# Editing a minibinder against a twin-arginine translocation pathway signal protein

The target is the bacterial protein named twin-arginine translocation pathway signal.

Target sequence: MTISRRQFLGFTGLLGLTAAAPSVFATSAKPAIHGERRLQLRNLHTNEFISAPYWIDGEYQLEALQSLNHCLRDHRSGEIIDMDPALIDTIYGLQSNLEHRGEIHIISGYRSPKTNAALRQQSNGVAKKSLHMQGRAVDLRLPKQSLQQTRRAALAMKSGGVGYYPKSNFLHLDTGRVRHWG

Starting binder sequence: QFEALTPEQYGDPKEYRAMRQFVRDALKQGEDDETIRYRFDQYFGLEDDPELMEALLREVRAELAQ

Predicted complex (target, then binder):
């Protein structure tokens, strides 16, 4: 057990904290009350809504991530993948930087090999590895936010690719190389 | 602005031909650039070079206008 090592170092420090810590332990010892990361997603193809507190006190919440994966699933095939947590954090960072508090509208998330094959039947089947097929990309918009302002915030994050689709009113975000188009 | 691309700018000639043919077919069907960009990303991904996609749009459009 690792307790002995912590006893030697931690107890000296903890003894220095005991007078300051006892009432704190009893009343305010829940850092989980702070540091929540929540996403509210609406899938525009299925009309499903999820409010998922996927990060609490520095810890990913597996059940919440699984709910996000379900919401972001391939709506054509029903197939689900574990979305890249870095993508989830990118979406949250974008929301946070824009101080957006409402729903995020999802146009497209995961694209399965089955759906990809059906979409490519006229193109001679040269398969490429779209980041949508890897669970590393999403097409979204933030309602009540200018798409151009959302794009600007996404570009400033330098967290991956940013595609701008103003006629269709959505942004593509991914966790690939920093790059942009549109 | 993108300049016209050369084959030396691509790593895989089969992939280049597939991407070029995709853009040609889409332009012949009257799809606009935003739709083509979206479909290109869906089929090929833009991890390699979004400048390639933009150059293909420009080159193939010019070719079809002749």
């Amino acid at each position: 057990m690792t307790i002995s090592r912590r006893q030697f170092l931690g107890f000296t420090g903890l003894l220095g904290l005991t007078a300051a810590a006892p009432s704190v332990f009893a009343t305010s010892a829940k850092p989980a009350i702070h540091g929540e990361r929540r996403l509210q997603l609406r899938n525009l193809h299925t009309n499903e809504f999820i409010s998922a507190p996927y990060w609490i006190d520095g810890e990913y919440q597996l059940e919440a991530l699984q709910s996000l994966n379900h919401c972001l699933r391939d709506h054509r095939s029903g197939e689900i993948i574990d979305m890249d947590p870095a993508l989830i954090d990118t979406i949250y960072g974008l929301q946070s930087n824009l101080e957006h508090r409402g729903e995020i509208h999802i146009i497209s998330g995961y694209r399965s090999p089955k759906t990809n094959a059906a979409l490519r039947q006229q193109s001679n089947g040269v398969a490429k590895k779209s980041l949508h097929m890897q669970g590393r990309a999403v097409d979204l918009r933030l309602p009540k936010q200018s798409l151009q302002q959302t794009r600007r915030a996404a570009l400033a994050m330098k967290s991956g690719g940013v595609g701008y689709y103003p006629k269709s009113n959505f942004l593509h975000l991914d966790t690939g190389r920093v790059r942009h188009w549109g | 602005q993108f300049e016209a691309l050369t084959p030396e700018q691509y790593g895989d000639p089969k992939e280049y031909r597939a991407m070029r043919q995709f853009v040609r077919d889409a332009l012949k069907q009257g799809e606009d650039d935003e739709t083509i960009r979206y479909r290109f990303d869906q089929y090929f991904g833009l991890e390699d070079d979004p400048e390639l996609m933009e150059a293909l749009l420009r080159e193939v459009r010019a070719e079809l206008a002749q």

All structures and binding effects described here come from computation, not from measurement.

1. G45D is predicted to bind worse than the starting design. Binder Gly45 sits in the loop between helices 2 and 3, just grazing target Lys128 and Ser130. With aspartate there, the binder cannot be placed reliably on the target. An acid might seem a good partner for the nearby lysine, but glycine takes up little room and allows backbone angles that other residues disfavor, and the loop may need either property.

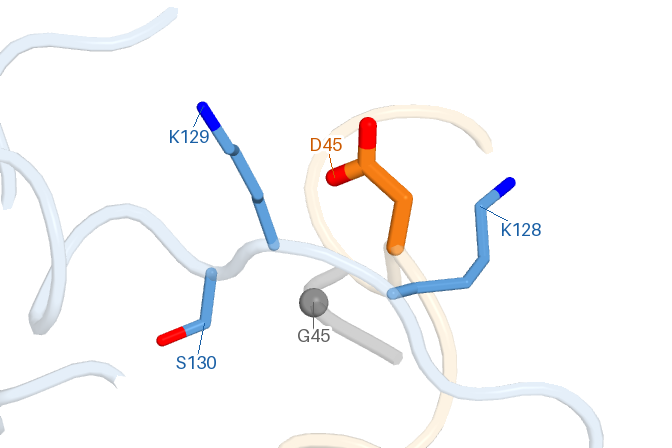
G45D is shown near target Lys128, Lys129 and Ser130, with the old side chain in gray, the new one in orange and target residues in blue. Only one of the repeated predictions is pictured each time, with dashes for its possible hydrogen bonds; the discussion ignores those that don't recur across predictions.

2. R37S/Y38N/Y43D is predicted to be severely damaging. All three positions lie in binder helix 2: Arg37 rests against target Gly182, Tyr38 against target Tyr165 and Phe170, and Tyr43 against target Leu119 and Arg120, with a hydrogen bond to the Leu119 backbone. The variant has no dependable binding mode. Replacing these large side chains with short polar ones probably strips away much of the helix's contact surface, though the cost cannot be divided among the edits.

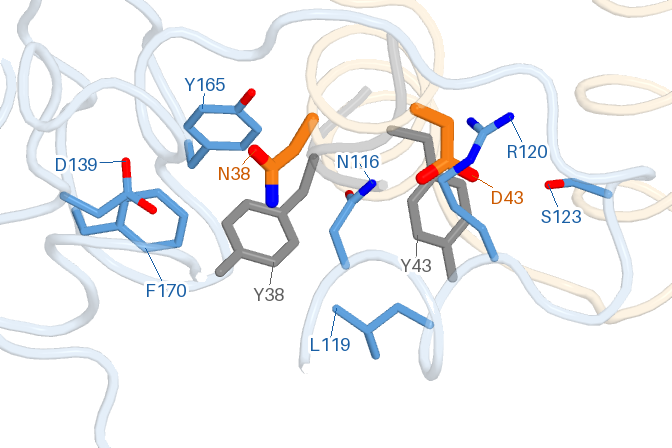
Y43D and Y38N are overlaid on the earlier design's pose, near target Leu119, Arg120, Tyr165 and Phe170.

3. L46S ranks worse, and the starting design remains the best design so far. In the binder loop, Leu46 lies against target Trp181 while its backbone hydrogen-bonds to target Arg179. The serine variant's position on the target is uncertain. Serine could in principle make the same backbone bond, so the likelier problem is the loss of a nonpolar side chain that covers the tryptophan ring.

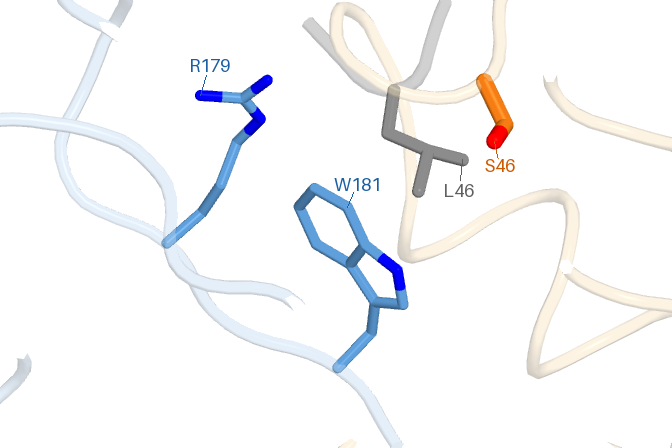
L46S is shown with target Arg179 and Trp181.

4. Y43V/E47V/D49N is predicted to be advantageous, and all three edits are carried forward. Binder Val43 gives up the tyrosine's hydrogen bond and its contact with target Arg120, fitting instead against target Leu119 and Ser123. In the binder loop, Val47 keeps the contact with target Leu131, while its backbone hydrogen bond moves from target Arg177 to Arg179. Binder Asn49, like the aspartate before it, only skims Arg177. In helix 1, binder Phe22 now meets target Gln122. A compact valine may let the binder settle more comfortably against this target helix, but the step does not isolate any one edit.

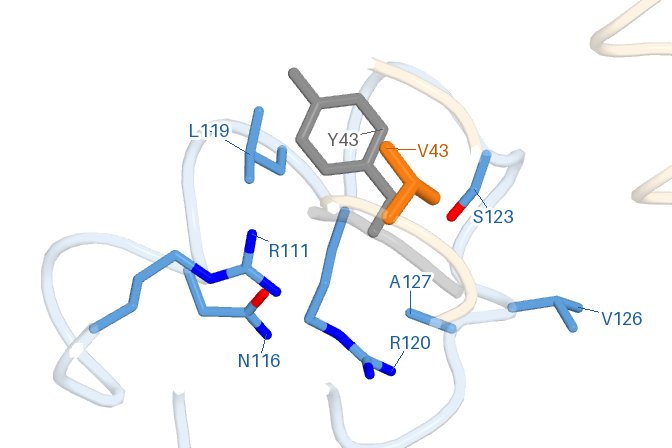
Y43V is shown among target Arg111, Leu119, Arg120 and Ser123.

5. For E15W/E34D/E51W, the predicted effect is negative. In binder helix 1, Trp15 touches target Val126, Ala127 and Lys128 but cannot form the glutamate's salt bridge to that lysine. In helix 2, the shorter Asp34 still hydrogen-bonds to the backbone of target Lys167 and Ser168 but misses the Ser168 side chain. In helix 3, Trp51 loses a salt bridge to target Arg177 and finds no lasting partner. The bridge from binder Asp32 to target Lys167 also disappears. Together these polar losses plausibly outweigh the gains, which include a backbone hydrogen bond between binder Val43 and target Lys128.

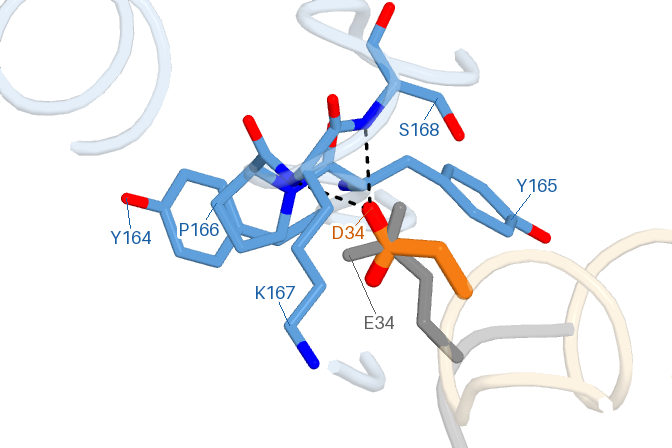
E34D is shown beside target Tyr165, Pro166, Lys167 and Ser168.

6. F22T/E34Y/D48Q ranks far worse than the best design so far. Before the edits, binder Phe22 touches target Gln122, binder Glu34 hydrogen-bonds to target Lys167 and Ser168, and the backbone of binder Asp48 bonds to target Arg177. Afterward, no trustworthy complex emerges. A bulky tyrosine is unlikely to reproduce the carboxylate's hold on that target loop, although the other two edits may also contribute.

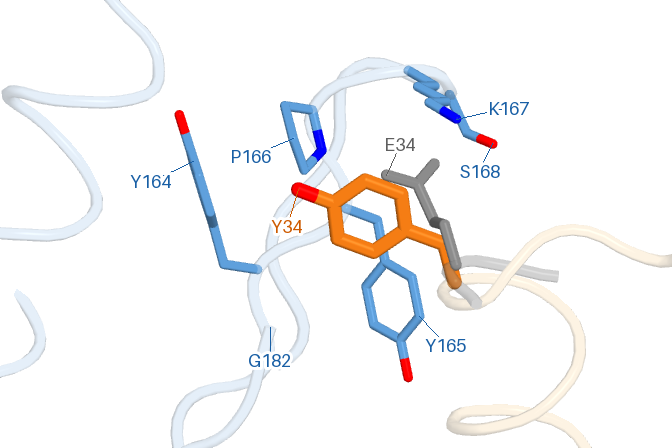
E34Y is overlaid on the earlier design's pose, beside target Tyr165, Lys167 and Ser168.

7. With D41M, the design is predicted to bind worse. Asp41, in binder helix 2, sits at the fringe of target Ser130, His132, Tyr165, His172 and Trp181. Methionine makes firmer contact with Trp181, and other contacts appear, including a hydrogen bond from binder Gln42 to target Ser130. However, binder Arg37 leaves Trp181, and binder Lys14 and Glu15 lose their packing against target Val126 and Lys128, respectively. A small polar residue may better suit this histidine-lined site, even when its own contacts are faint.

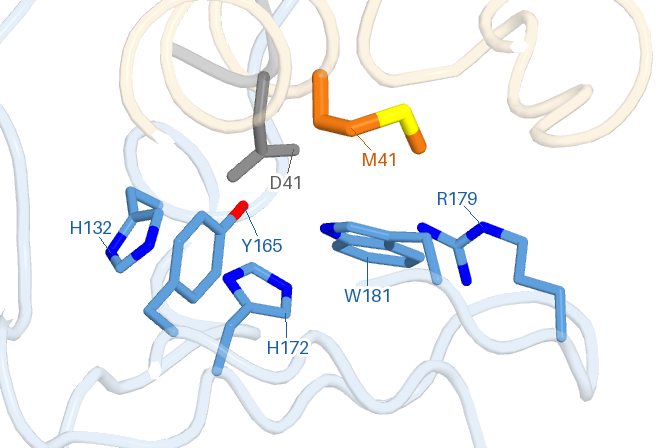
D41M is shown with target His132, Tyr165, His172 and Trp181.

8. G45D, now made on the design from step 4, is predicted to be highly damaging. Binder Gly45 has only a glancing contact with target Ser130, yet replacing it again leaves the binder without a well-defined placement. As in step 1, glycine's value probably lies in its size or the loop shape it permits.

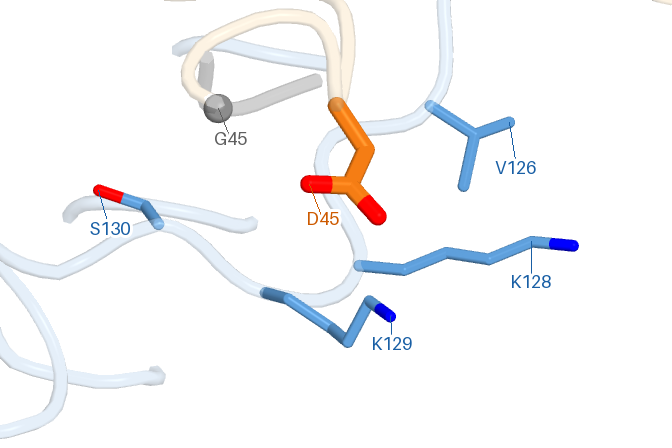
G45D is shown near target Val126, Lys128, Lys129 and Ser130.

9. Q42W/F44L/E54T ranks worse. Near the end of binder helix 2, Trp42 spreads across target Ser108, Arg111 and His132, and a backbone hydrogen bond to Arg111 replaces the one from the glutamine side chain. Binder Leu44 keeps target Ser123, trades Val126 for Ala127 and gains a backbone bond to Lys128. In helix 3, Thr54 loses the glutamate's faint contact with target Trp181 and Gly182. Binder Lys14 and Glu15 both come away from target Val126, suggesting that the new local contacts come at the expense of helix 1.

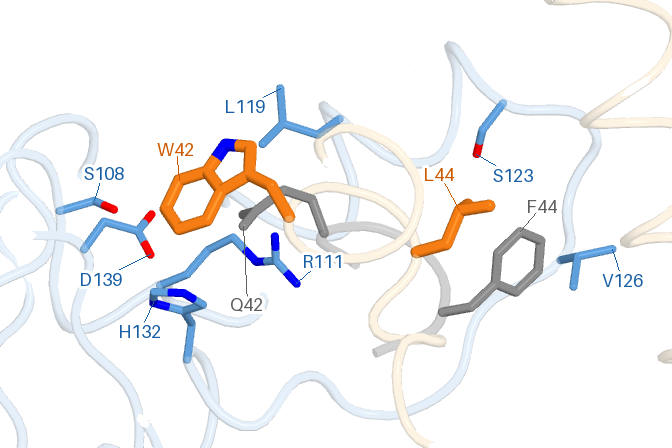
Q42W and F44L are shown with target Ser108, Arg111, Ser123, Val126 and His132.

10. V43Y is predicted to bind worse. This reverses a single edit from step 4, so it supports valine itself at binder position 43. Both side chains touch target Leu119 and Ser123, but with tyrosine, binder Lys14 loses target Val126 and binder Phe22 loses target Gln122. The larger ring may hold neighboring helix 1 away from the target.

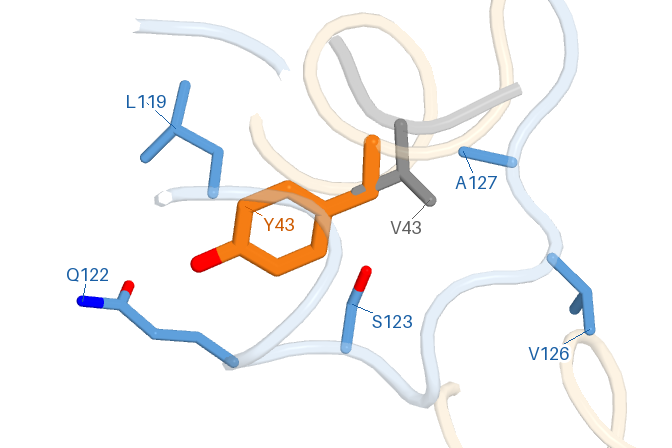
V43Y is shown against target Leu119, Gln122, Ser123 and Val126.

11. The predicted effect of D41L/M53F/E54T is strongly negative. Binder Met53, in helix 3, originally leans on target Trp181, while binder Asp41 and Glu54 make only marginal contacts. The edited complex is too uncertain for new contacts to be read. A hydrophobic residue at position 41 is a plausible liability, given step 7, but a rigid phenylalanine at position 53 could also crowd the tryptophan or the binder's own core.

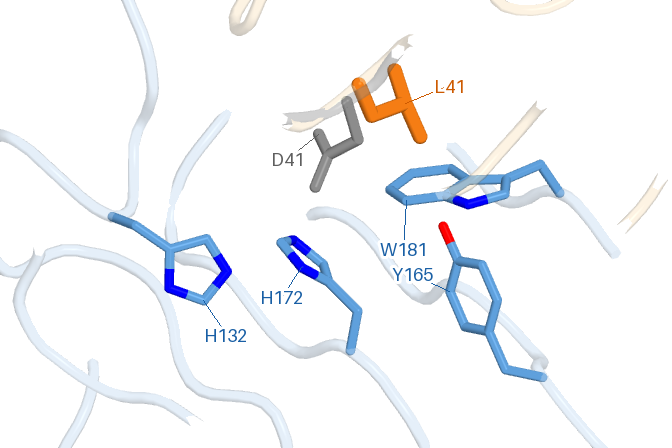
D41L is shown among target His132, Tyr165, His172 and Trp181.

12. P50V is predicted to bind far better and joins the best design so far. At the start of binder helix 3, valine touches the same target residues as proline, Arg179 and Trp181. Elsewhere, binder Phe44 gains a backbone-to-backbone hydrogen bond with target Lys128, while packing is lost between binder Glu15 and Lys128 and between binder Met53 and Trp181. These changes alone do not explain so large a gain. Removing proline's ring constraint may let the preceding loop align better with the target backbone.

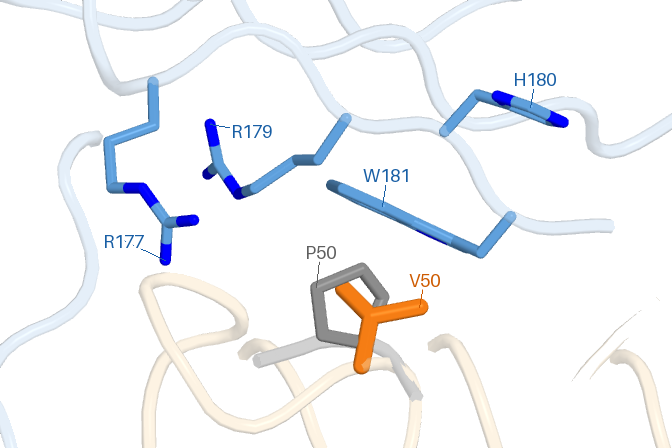
P50V is shown with target Arg177, Arg179, His180 and Trp181.

13. R39D is predicted to be tolerated, ranking about the same, and is not carried forward. Arg39, in binder helix 2, only brushes target Gln122, and aspartate makes no consistent contact. Indifference to a charge reversal suggests that this position contributes little to the interface.

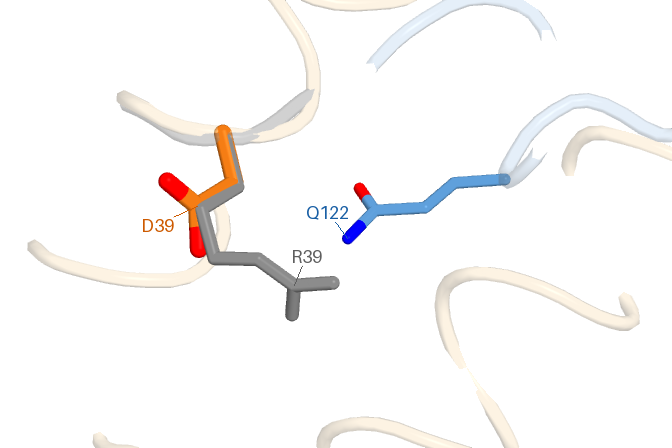
R39D is shown near target Gln122.

14. G45D, applied to the design from step 12, ranks far worse. Binder Gly45 by now shares a backbone hydrogen bond with target Lys128. Aspartate loses that bond and lies against target Ser130 instead. The backbone bonds from binder Phe44 to Lys128 and from binder Val47 to target Arg179 also vanish, and regained packing against target Val126 and Trp181 does not compensate. The pattern suggests that the added side chain pushes the loop out of alignment, which would also fit steps 1 and 8.

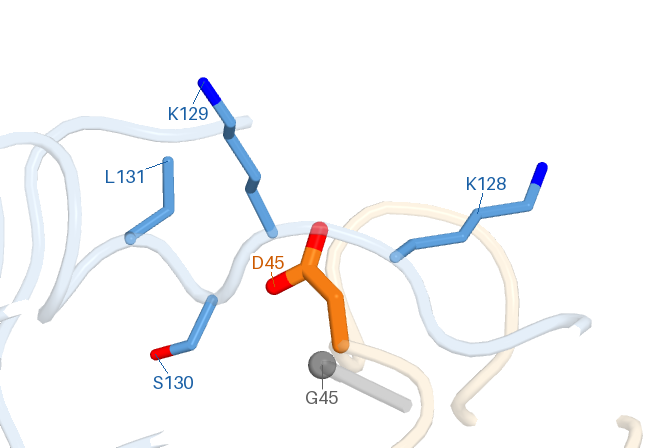
G45D is shown beside target Lys128, Lys129, Ser130 and Leu131.

15. Y38M is predicted to be very damaging. In binder helix 2, methionine still reaches target Tyr165 and Phe170, but a flexible chain probably fits these aromatic rings less well than a flat tyrosine does. Farther away, binder Arg37 loses target Trp181, binder Lys14 loses target Val126, and the salt bridge from binder Glu15 to target Lys128 breaks. A new bridge from binder Glu51 to target Arg177 is not enough to offset the edit.

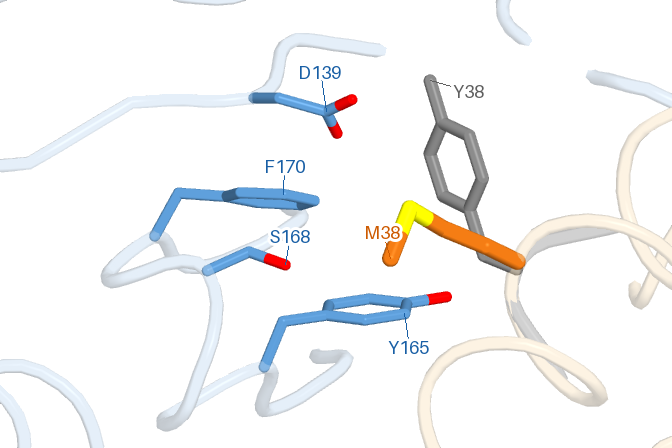
Y38M is shown with target Asp139, Tyr165, Ser168 and Phe170.

16. V43Y/V47E/R58K is predicted to bind worse. Binder Tyr43 adds a hydrogen bond to target Gln122, and binder Glu47 adds contact with target Leu131 and a backbone bond to target Arg177. Position 58, in binder helix 3, has no stable target contact with either residue. Despite the additions, the backbone bond between binder Phe44 and target Lys128 is lost. Step 10 makes the tyrosine a likely contributor, although this step does not separate the edits.

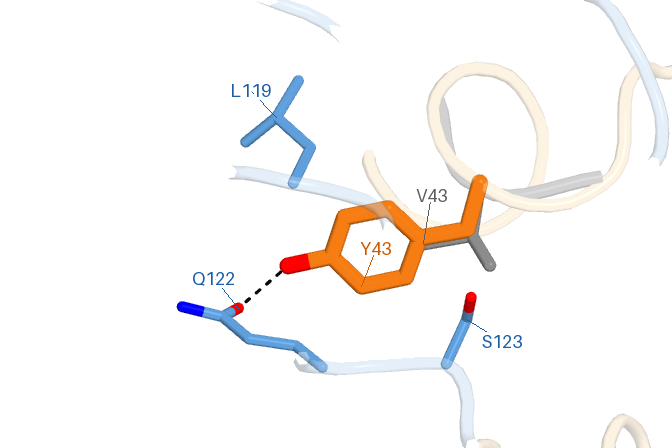
V43Y is shown beside target Leu119, Gln122 and Ser123.

The best design overall comes from step 12. It carries Y43V/E47V/D49N/P50V, is predicted to bind far better than the starting design, and has a confidently modelled interface.

Final binder sequence: QFEALTPEQYGDPKEYRAMRQFVRDALKQGEDDETIRYRFDQVFGLVDNVELMEALLREVRAELAQ

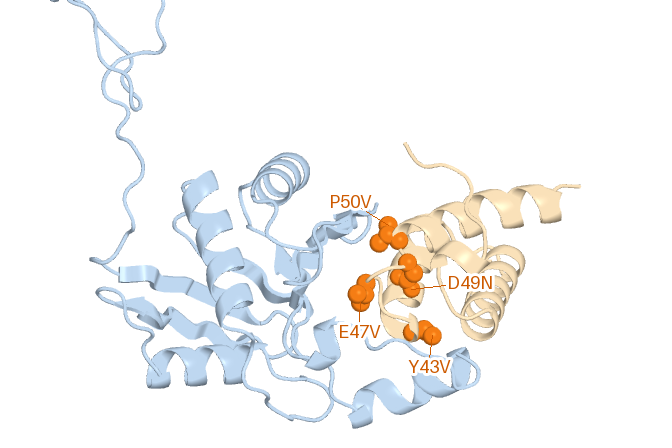
The whole final complex is shown with the target in pale blue, the binder in pale orange and the side chains that differ from the start as orange spheres.

For this target, the predictions favor a binder whose backbone at positions 44 to 47 can hydrogen-bond to target Lys128 and Arg179. In and around that stretch, they prefer compact Val43 against target Leu119 and Ser123, glycine at position 45, and nonpolar Leu46 and Val50 against target Trp181. They also favor aromatic Tyr38 against target Tyr165 and Phe170, and aspartate over methionine at binder position 41. With less certainty, because the evidence comes from combined edits, they support binder Glu34 for hydrogen bonds to target Lys167 and Ser168, and binder Glu15 for a salt bridge to target Lys128.

In the binder, the predictions disfavor aspartate at 45, serine at 46, tyrosine at 43, proline at 50 and loss of the ring at 38, while position 39 accepts a charge reversal. Added contacts from a larger side chain tend to go unrewarded when helix 1 packing or the backbone hydrogen bonds are lost in exchange.